# Design review: an antibody Fv against a MerR-type HTH protein

The starting design is an antibody Fv seated mainly on one helical stretch of an HTH merR-type domain-containing protein from Pseudomonadota. All structures and outcomes here are computed predictions, not experimental measurements.

Target: MFSIGELAKQVEIKITTIRYYEQIGLIKEPMRSLGNQRRYNEAHIKQLRFAKHARELGFTLEAISSLMEMEATAKNDCGKIDQIAKQHLQHVKDKIVLLIKLQTELERMVSGCDNKCYVIESLSDHHLCTTEHKLTVLEDSKAR

Starting design: VH: QVQLQQSGPELEKPGASVKISCKASGYTFTSYNINWVKQSHGKSLEWIGLIAPIFTFSSYNQKFRGKATLTVDKSSSTAYMDLLSLTSEDSAVYFCARGGNPRLGADYWGSGTPVTVSS VL: DIELTQSPAIMSASPGEKVTMTCSASSSLDDVHWYQQKSGTSPKRWIYDTSKLSSGVPGRFSGSGSGNSYSLTISSVEAEDDATYYCQQRDNGPYTFGSGTKVEIK

Co-folded model of the target and the binder:
């Protein structure tokens, strides 16, 4: 059994985030000690690590909640879980493509036309380094 | 002011099909799942299945596979359930209910759609 | 499927009495949810995550339990508590409900 401070340290998640996840149902209600303090167990660690990993992979909190319900209803149905994983894998691949495009544009900005501190000048006077310094790639990404 | 507005009562003959609607308002439709529940007269509640609009994905109670089909129309924020090959055992009240997280239960329910299958 | 057995099926109580109903599960659960249904109406979420009261639920209601055994208690019943109460598990598909406890207020 853990205090919330011990739990937060172990999973590397802020206490305020843990309390928010509890409020919205992403983790189960903790037990209470005789002194009415929240007490957490290994199941809470597992739930928090799942939520943390899913957030790092780009799932929204709404998507994580929906996945939890699907997992509960399809616990012994690996085919359904594979379907969801494949859909998210494609989303991740698309995001990687966009990030690679961003990397390429930033590399062009850094290298500039003549090897000077062109980044500030290019942002100020776009046509000096030609028309390809558009950051439209970021505008197509809706992940947060 | 979350609301789930269900279509009205249905009276059908054995062998027919019926499509029940559940129009959601007061929240972002794709952020929550829609569960469907059957209540026969004098009997408890039976979970039919759910549909997750965010993934366009459904899960069914095995008892209702082949009987019920769940769909959504995101543009109208409406969930549908088709009941096929009706028999007298399908006579019941059918509810839609919002839920997107198993730990929060089904927080809002529709008013119910009575279906009566006459002999 | 996880079976939920509710007891008693029917109970009578006079205003002011304490009543307790139980929900027994065929397998260990993390939590249960409770719904109130009055005659001719839709179920309402009453207690969720075992012990949390839904908005607008009077403080005379409480939920408790763990593992295979859960309960709903009304500390001092009132006439408006006349309803059927269902427990539900959402740990494993298919989701299942208990058969209900009908509370009749004399």
């Amino acid at each position: 059994m853990f205090s919330i401070g011990e739990l937060a340290k172990q999973v590397e998640i802020k206490i305020t985030t843990i309390r928010y996840y509890e409020q919205i149902g992403l983790i189960k209600e903790p037990m209470r000690s005789l002194g009415n303090q929240r007490r957490y167990n290994e199941a809470h660690i597992k739930q928090l690590r799942f939520a943390k990993h899913a957030r790092e992979l780009g799932f929204t909190l709404e998507a994580i909640s929906s996945l939890m319900e699907m997992e509960a209803t399809a616990k012994n149905d690996c085919g359904k879980i594979d379907q969801i994983a494949k859909q998210h894998l494609q989303h991740v691949k698309d995001k990687i493509v966009l990030l690679i495009k961003l990397q390429t544009e930033l590399e062009r900005m850094v290298s500039g036309c003549d090897n000077k501190c062109y980044v500030i000048e290019s942002l100020s006077d776009h046509h000096l380094c030609t028309t390809e310094h558009k950051l439209t790639v970021l505008e197509d990404s809706k992940a947060r | 002011q979350v609301q789930l507005q269900q279509s009205g009562p249905e009276l059908e003959k054995p062998g027919a099909s019926v499509k029940i609607s559940c129009k959601a308002s007061g929240y972002t439709f794709t952020s929550y799942n829609i569960n469907w529940v059957k209540q026969s007269h004098g009997k408890s509640l039976e979970w039919i299945g759910l549909i997750a609009p965010i993934f366009t994905f459904s899960s069914y109670n095995q008892k209702f596979r082949g009987k019920a089909t769940l769909t959504v129309d995101k543009s109208s924020s409406t969930a549908y359930m088709d009941l096929l090959s009706l028999t007298s055992e399908d006579s019941a009240v059918y509810f839609c209910a919002r839920g997107g997280n198993p730990r929060l239960g089904a927080d809002y329910w529709g008013s119910g759609t009575p279906v009566t299958v006459s002999s | 499927d996880i079976e939920l057995t509710q007891s008693p099926a029917i109970m009578s109580a006079s205003p002011g009495e304490k009543v307790t109903m139980t929900c027994s599960a065929s397998s260990s659960l993390d939590d249960v949810h409770w719904y109130q249904q009055k005659s001719g109406t839709s179920p309402k979420r009453w207690i969720y995550d075992t012990s949390k009261l839904s908005s607008g639920v009077p403080g005379r209601f409480s939920g408790s339990g763990s593992g295979n055994s859960y309960s709903l208690t009304i500390s001092s019943v009132e006439a408006e508590d006349d309803a059927t109460y269902y427990c539900q598990q959402r740990d494993n598909g298919p989701y299942t409900f208990g058969s209900g406890t009908k509370v009749e207020i004399k």

Numbering runs sequentially along each chain, without an antibody numbering scheme. Heavy-chain Asn33 and light-chain Arg90 and Tyr95 converge on target Glu69. CDR-H2 covers a largely hydrophobic patch around target Leu67 and Met70, while CDR-H3 reaches the loop from target Gly25 to Lys28. Each trial modifies the template, the best design so far, which stays unless outperformed.

## Trial 1

With heavy-chain p.Asn33Tyr and light-chain p.Lys52Asn in place, predicted binding is far weaker than the template's. Asn33 in CDR-H1 hydrogen-bonds to target Ser66 and Glu69, and Lys52 in CDR-L2 forms a salt bridge with target Glu29. The variant cannot be placed reliably, so crowding by tyrosine and loss of the charge pair both remain possible causes.

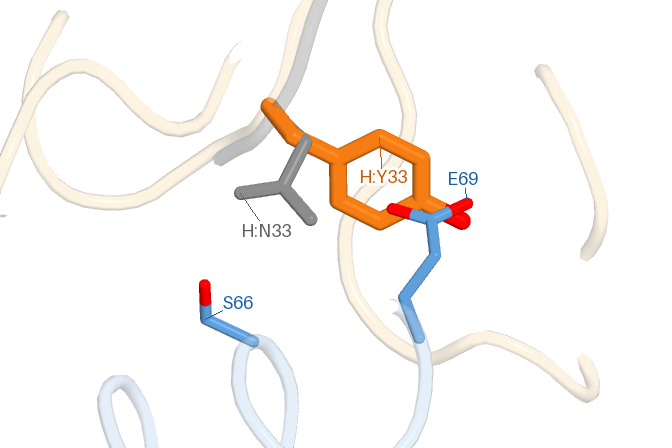
Heavy-chain p.Asn33Tyr, overlaid on the earlier pose, beside target Ser66 and Glu69 (old side chain gray, new orange, target blue). In every panel, a dashed line is a polar contact in that particular model; the discussion ignores those that don't recur across predictions.

## Trial 2

With heavy-chain p.Phe55Ile, the modelled complex seems more loosely bound. The CDR-H2 phenylalanine rests against target Phe59, Ala63, Leu67 and Met70. Isoleucine keeps only Met70 and meets Ile84 and Gln87 instead, suggesting that a smaller, branched side chain fills this patch less well.

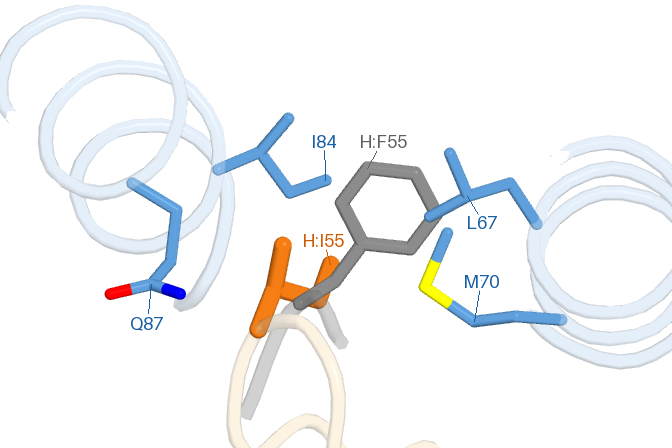
Heavy-chain p.Phe55Ile with target Leu67, Met70, Ile84 and Gln87, the old binder overlaid on the new pose.

## Trial 3

If heavy-chain p.Gly100Arg and p.Asn101Gly go ahead, the template is expected to be roughly matched. In CDR-H3, Arg100 leans on target Ser65 but loses glycine's backbone hydrogen bond to Ser66. Gly101 trades asparagine's bonds to target Gly25 and Ser65 for a backbone bond to Glu69, which may compensate.

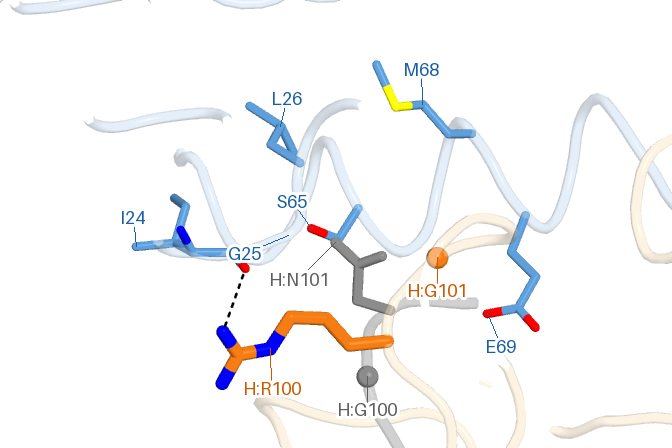
Heavy-chain p.Gly100Arg and p.Asn101Gly with target Gly25, Ser65 and Glu69.

## Trial 4

The design carrying light-chain p.Asn92Lys is predicted to match the template. The CDR-L3 asparagine hydrogen-bonds to target Lys75, whereas lysine only grazes Ala72. That bond appears dispensable.

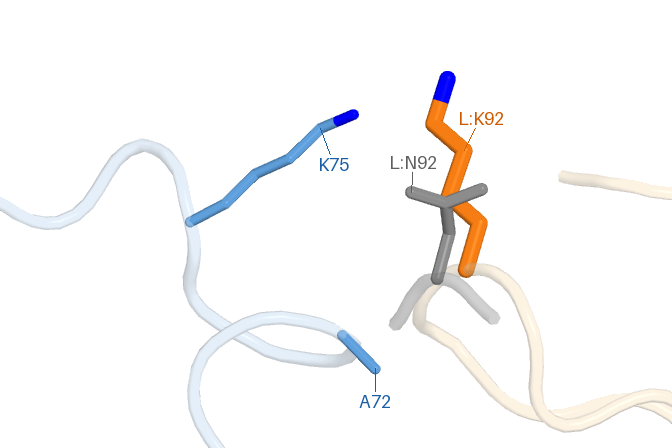
Light-chain p.Asn92Lys with target Ala72 and Lys75.

## Trial 5

After heavy-chain p.Pro102Lys, computed binding remains comparable. The CDR-H3 proline lies against target Met68 and Glu69, while lysine finds no lasting partner, even with that glutamate nearby. The contacts do not explain why the loss is tolerated.

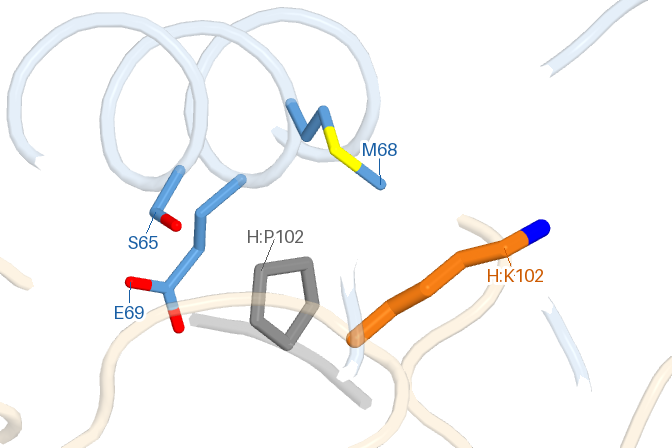
Heavy-chain p.Pro102Lys with target Met68 and Glu69.

## Trial 6

With heavy-chain p.Phe57Gln, predicted binding improves, and the variant becomes the template. The CDR-H2 phenylalanine contacts target Met70, Lys80 and Ile84. Glutamine retains Ile84 and hydrogen-bonds to Gln83, while the heavy-chain Phe55 backbone gains a bond to target Gln87. An amide probably suits this polar rim of the hydrophobic patch better than a ring.

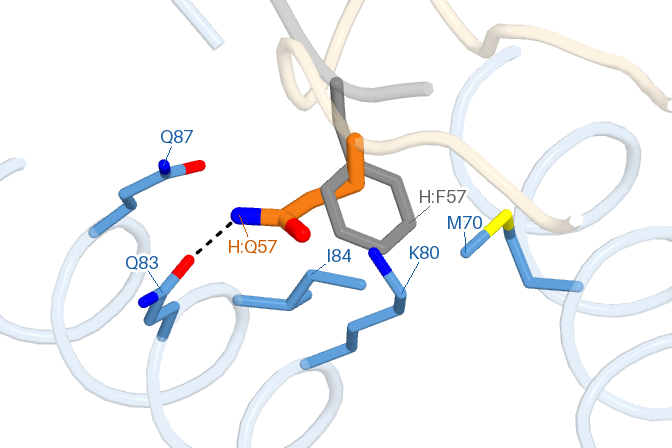
Heavy-chain p.Phe57Gln with target Met70, Lys80, Gln83 and Ile84.

## Trial 7

With heavy-chain p.Gly100Thr and p.Arg103Gln in place, predicted binding is about the same as the template's. Thr100 loses the backbone bond to target Ser66. In CDR-H3, Arg103 lies along target Gly25, Ile27 and Lys28; glutamine keeps Lys28 and hydrogen-bonds to Gln47 and the Gly25 and Leu26 backbone. Positive charge seems unnecessary here.

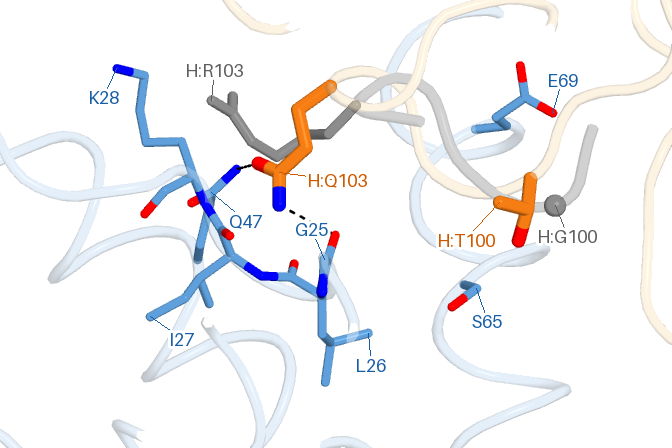
Heavy-chain p.Gly100Thr and p.Arg103Gln with target Gly25, Leu26, Lys28, Gln47 and Ser65.

## Trial 8

With heavy-chain p.Gly100His and p.Leu104Thr, the modelled complex seems just as tightly bound. Histidine exchanges the backbone bond to target Ser66 for a hydrogen bond to Ser65. Threonine largely gives up leucine's packing against target Ile24 and Gly25. These CDR-H3 changes may offset each other, or both be minor.

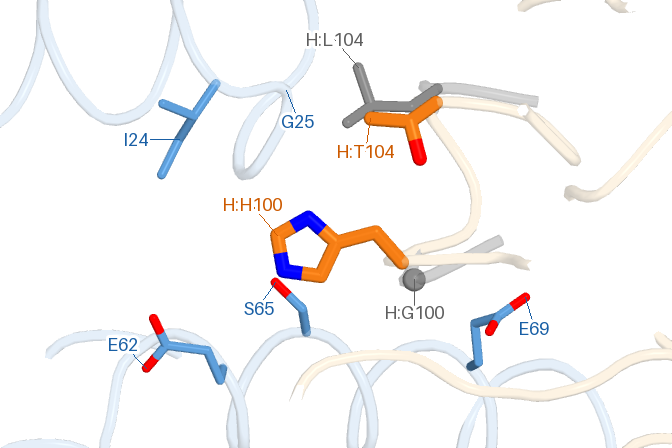
Heavy-chain p.Gly100His and p.Leu104Thr with target Ile24, Gly25 and Ser65.

## Trial 9

If light-chain p.Asp91Glu and p.Tyr95Phe go ahead, the template is expected to be outperformed, so both are carried forward. In CDR-L3, position 91 only brushes the target with either acid. Phe95 loses tyrosine's hydrogen bond to target Glu69 but still packs against Glu69 and Thr73, and adds Ala72. Ring packing may matter more than the hydroxyl, although neither mutation is tested alone.

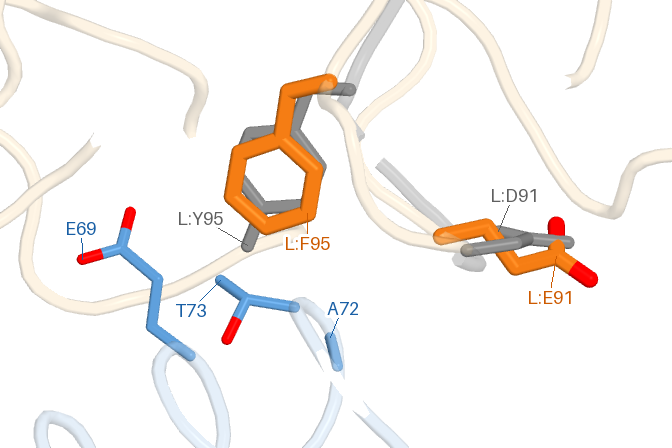
Light-chain p.Asp91Glu and p.Tyr95Phe with target Glu69, Ala72 and Thr73.

## Trial 10

The design carrying heavy-chain p.Arg103Phe and light-chain p.Asn92Ser is predicted to match the template. Phenylalanine spreads across target Gly25 to Lys28 and Gln47 but loses arginine's bond to the Ile27 backbone, perhaps an even trade. Light-chain position 92 stays marginal, near target Ala72 and Lys75.

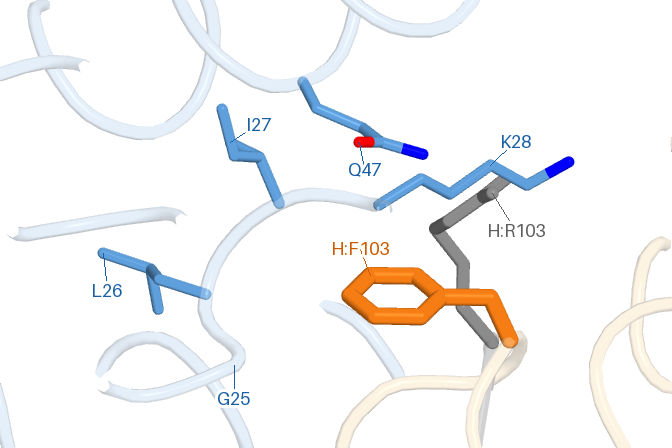
Heavy-chain p.Arg103Phe with target Gly25 to Lys28 and Gln47, the old binder overlaid on the new pose.

## Trial 11

After heavy-chain p.Ser58Ala and p.Arg103Phe with light-chain p.Asp30Thr, computed binding remains comparable. Phe103 again covers the target loop. Ala58 in CDR-H2 loses a backbone bond to target Lys80, and Thr30 in CDR-L1 loses aspartate's salt bridge with target Lys28. Neither interaction appears essential in this combination.

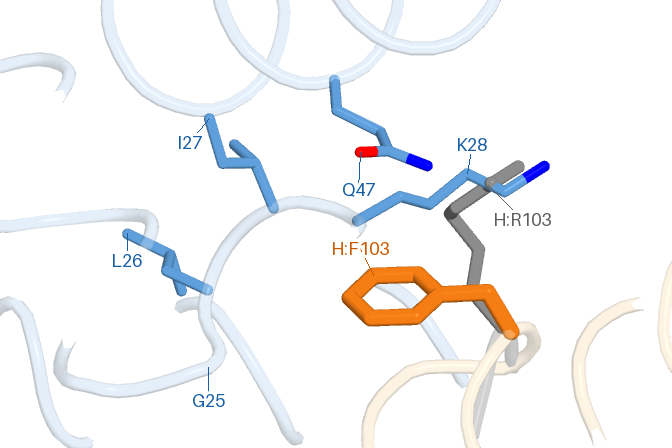
Heavy-chain p.Arg103Phe with target Leu26, Ile27, Lys28 and Gln47, the old binder overlaid on the new pose.

## Trial 12

With heavy-chain p.Arg103Phe and p.Ala106Tyr plus light-chain p.Asp31Ala, predicted binding improves, and all three enter the template. Phe103 packs much as in the preceding trials. Tyr106 in CDR-H3 just reaches target Glu69, which alanine does not, and light-chain position 31 has no stable contact either way. Heavy-chain Thr30 and Ser31 gain hydrogen bonds to target Glu62, and Asn35 to Glu69. Because Phe103 and two of these bonds also appear without improvement in trial 10, the source of the gain is unclear.

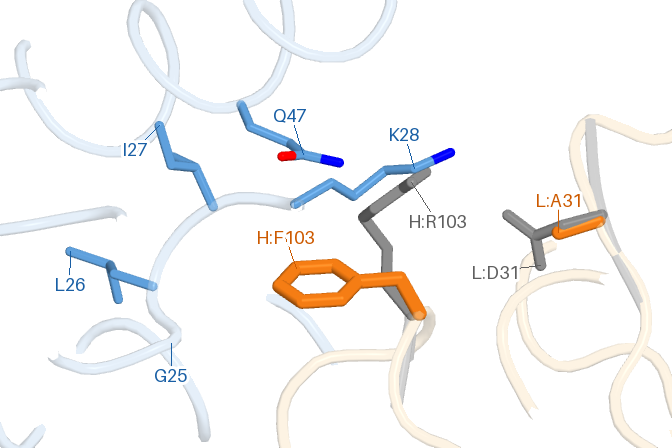
Heavy-chain p.Arg103Phe and light-chain p.Asp31Ala with target Leu26 to Lys28 and Gln47, the old binder overlaid on the new pose.

## Trial 13

With heavy-chain p.Phe103Ser and light-chain p.Glu91Arg in place, predicted binding is stronger than the template's, and both are kept. Serine gives up target Leu26 and Ile27, retains Lys28 and hydrogen-bonds to Gln47. Heavy-chain Asn101 gains bonds to target Gln47 and the Leu26 backbone, perhaps using the space freed. Arg91, like glutamate, only skims target Ala72, but the charge reversal could also contribute.

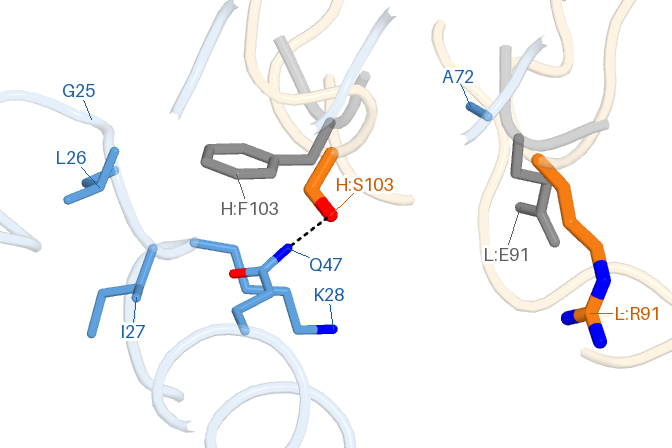
Heavy-chain p.Phe103Ser and light-chain p.Glu91Arg with target Leu26, Lys28, Gln47 and Ala72.

## Trial 14

With heavy-chain p.Asn33Leu, the modelled complex seems far more loosely bound. Leucine still packs against target Ser66 and Glu69 and adds Met70, but cannot make asparagine's hydrogen bonds to Glu69 or to the Ser66 side chain and backbone. Since the two are similar in size, this lone mutation points to the amide's polar bonds as the important feature.

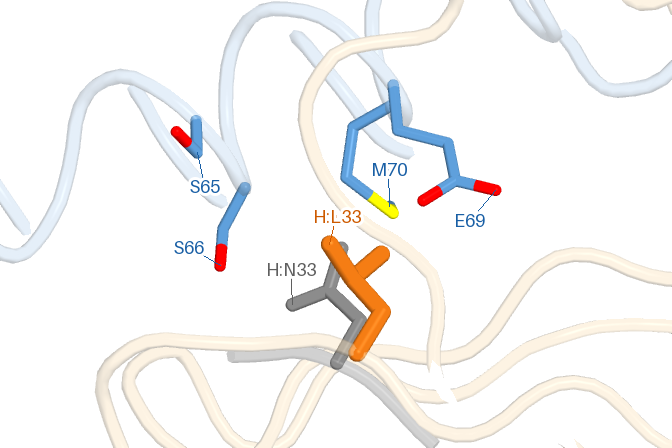
Heavy-chain p.Asn33Leu with target Ser66, Glu69 and Met70.

## Trial 15

If light-chain p.Tyr48Asp and p.Gly93Arg go ahead, the template is expected to remain by far the better binder. Framework Tyr48 packs against and hydrogen-bonds to target Glu29; aspartate loses this contact and may be repelled. Arg93 in CDR-L3 gains target Ala74 and a salt bridge with Asp77, but loses glycine's backbone bond to Ala72. Either mutation could be responsible.

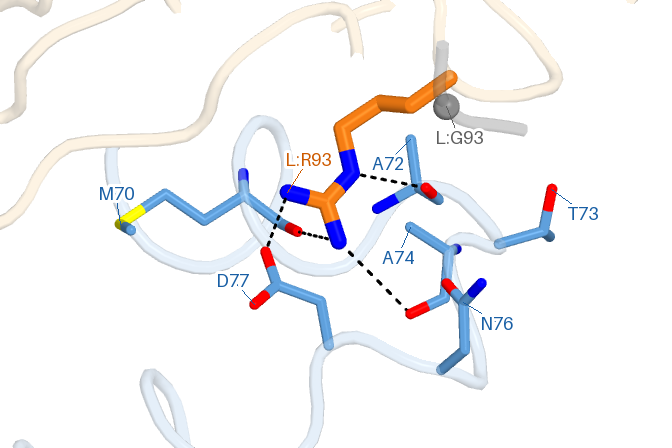
Light-chain p.Gly93Arg with target Ala72, Ala74 and Asp77.

## Trial 16

The design carrying heavy-chain p.Asn33Asp and p.Phe55Gly is predicted to fall far short of the template. No dependable pose emerges. Aspartate would put a negative charge beside target Glu69 in place of a hydrogen-bond donor. Glycine removes the ring contacting target Phe59, Ala63, Ser66, Leu67 and Ile84. Both changes plausibly contribute.

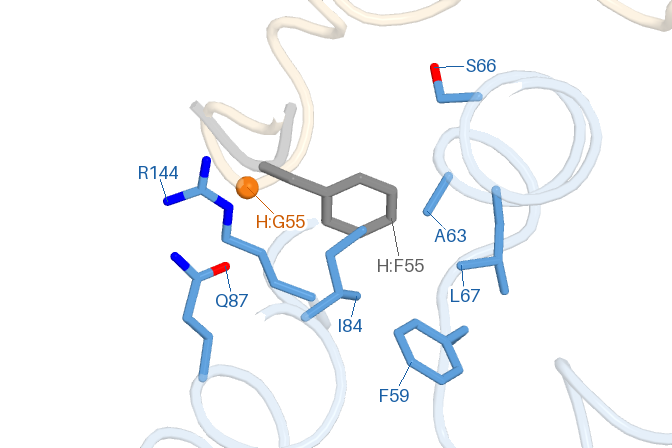
Heavy-chain p.Phe55Gly, overlaid on the earlier pose, with target Phe59, Ala63, Leu67 and Ile84.

## Trial 17

After heavy-chain p.Ile54Leu and light-chain p.Tyr48Pro, computed binding deteriorates sharply. Leu54 in CDR-H2 keeps target Ala63 but loses Glu62, as do heavy-chain Thr30 and Ser31 their hydrogen bonds to that residue. Pro48 abandons target Glu29 and may distort the framework strand. Both variants lacking Tyr48 fare poorly, though neither isolates its role.

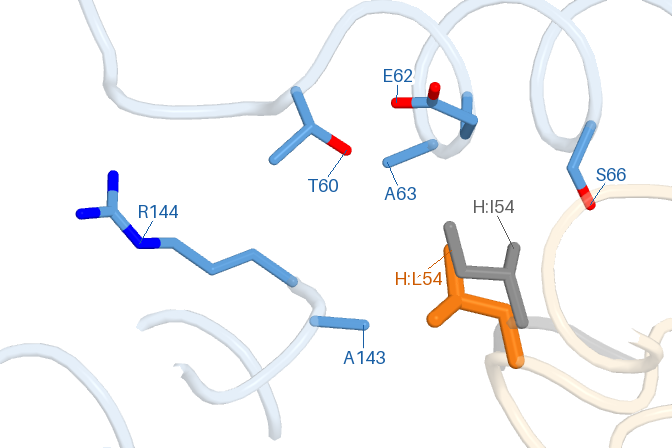
Heavy-chain p.Ile54Leu with target Glu62 and Ala63.

## The best design

The best design comes from trial 13 and is predicted to bind far better than the start, with a confidently modelled interface. Its net mutations are heavy-chain p.Phe57Gln, p.Arg103Ser and p.Ala106Tyr, and light-chain p.Asp31Ala, p.Asp91Arg and p.Tyr95Phe.

Final design: VH: QVQLQQSGPELEKPGASVKISCKASGYTFTSYNINWVKQSHGKSLEWIGLIAPIFTQSSYNQKFRGKATLTVDKSSSTAYMDLLSLTSEDSAVYFCARGGNPSLGYDYWGSGTPVTVSS VL: DIELTQSPAIMSASPGEKVTMTCSASSSLDAVHWYQQKSGTSPKRWIYDTSKLSSGVPGRFSGSGSGNSYSLTISSVEAEDDATYYCQQRRNGPFTFGSGTKVEIK

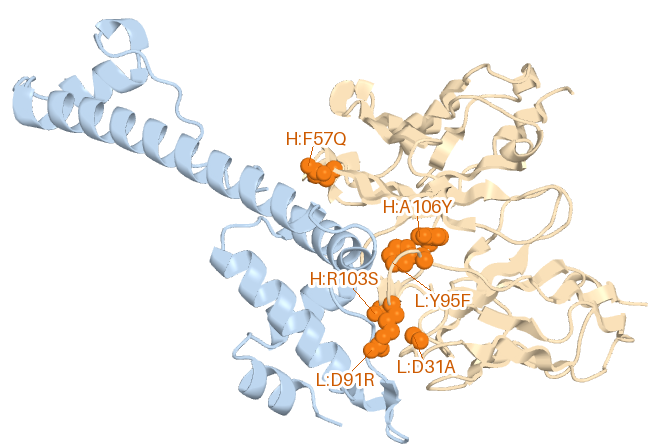
The final complex, with the target pale blue, the binder pale orange and side chains differing from the start as orange spheres.

## What this target wants

The predictions favor a compact, neutral amide at heavy-chain 33, bonding to target Ser66 and Glu69, with heavy-chain Asn35 and light-chain Arg90 also engaging that glutamate. They favor an aromatic ring at heavy-chain 55 for the patch around target Leu67, and glutamine at heavy-chain 57 for its rim at Gln83.

With less certainty, since these changes come in combinations, they favor light-chain Phe95 against target Ala72 and Thr73, and a small polar residue at heavy-chain 103 near target Gln47. Heavy-chain 100 and 102 and light-chain 92 tolerate the substitutions tried.

The predictions argue against hydrophobic, bulky or acidic replacements for heavy-chain Asn33 and against shrinking heavy-chain Phe55. Light-chain Tyr48 and Gly93 and heavy-chain Ile54 are best retained until tested individually.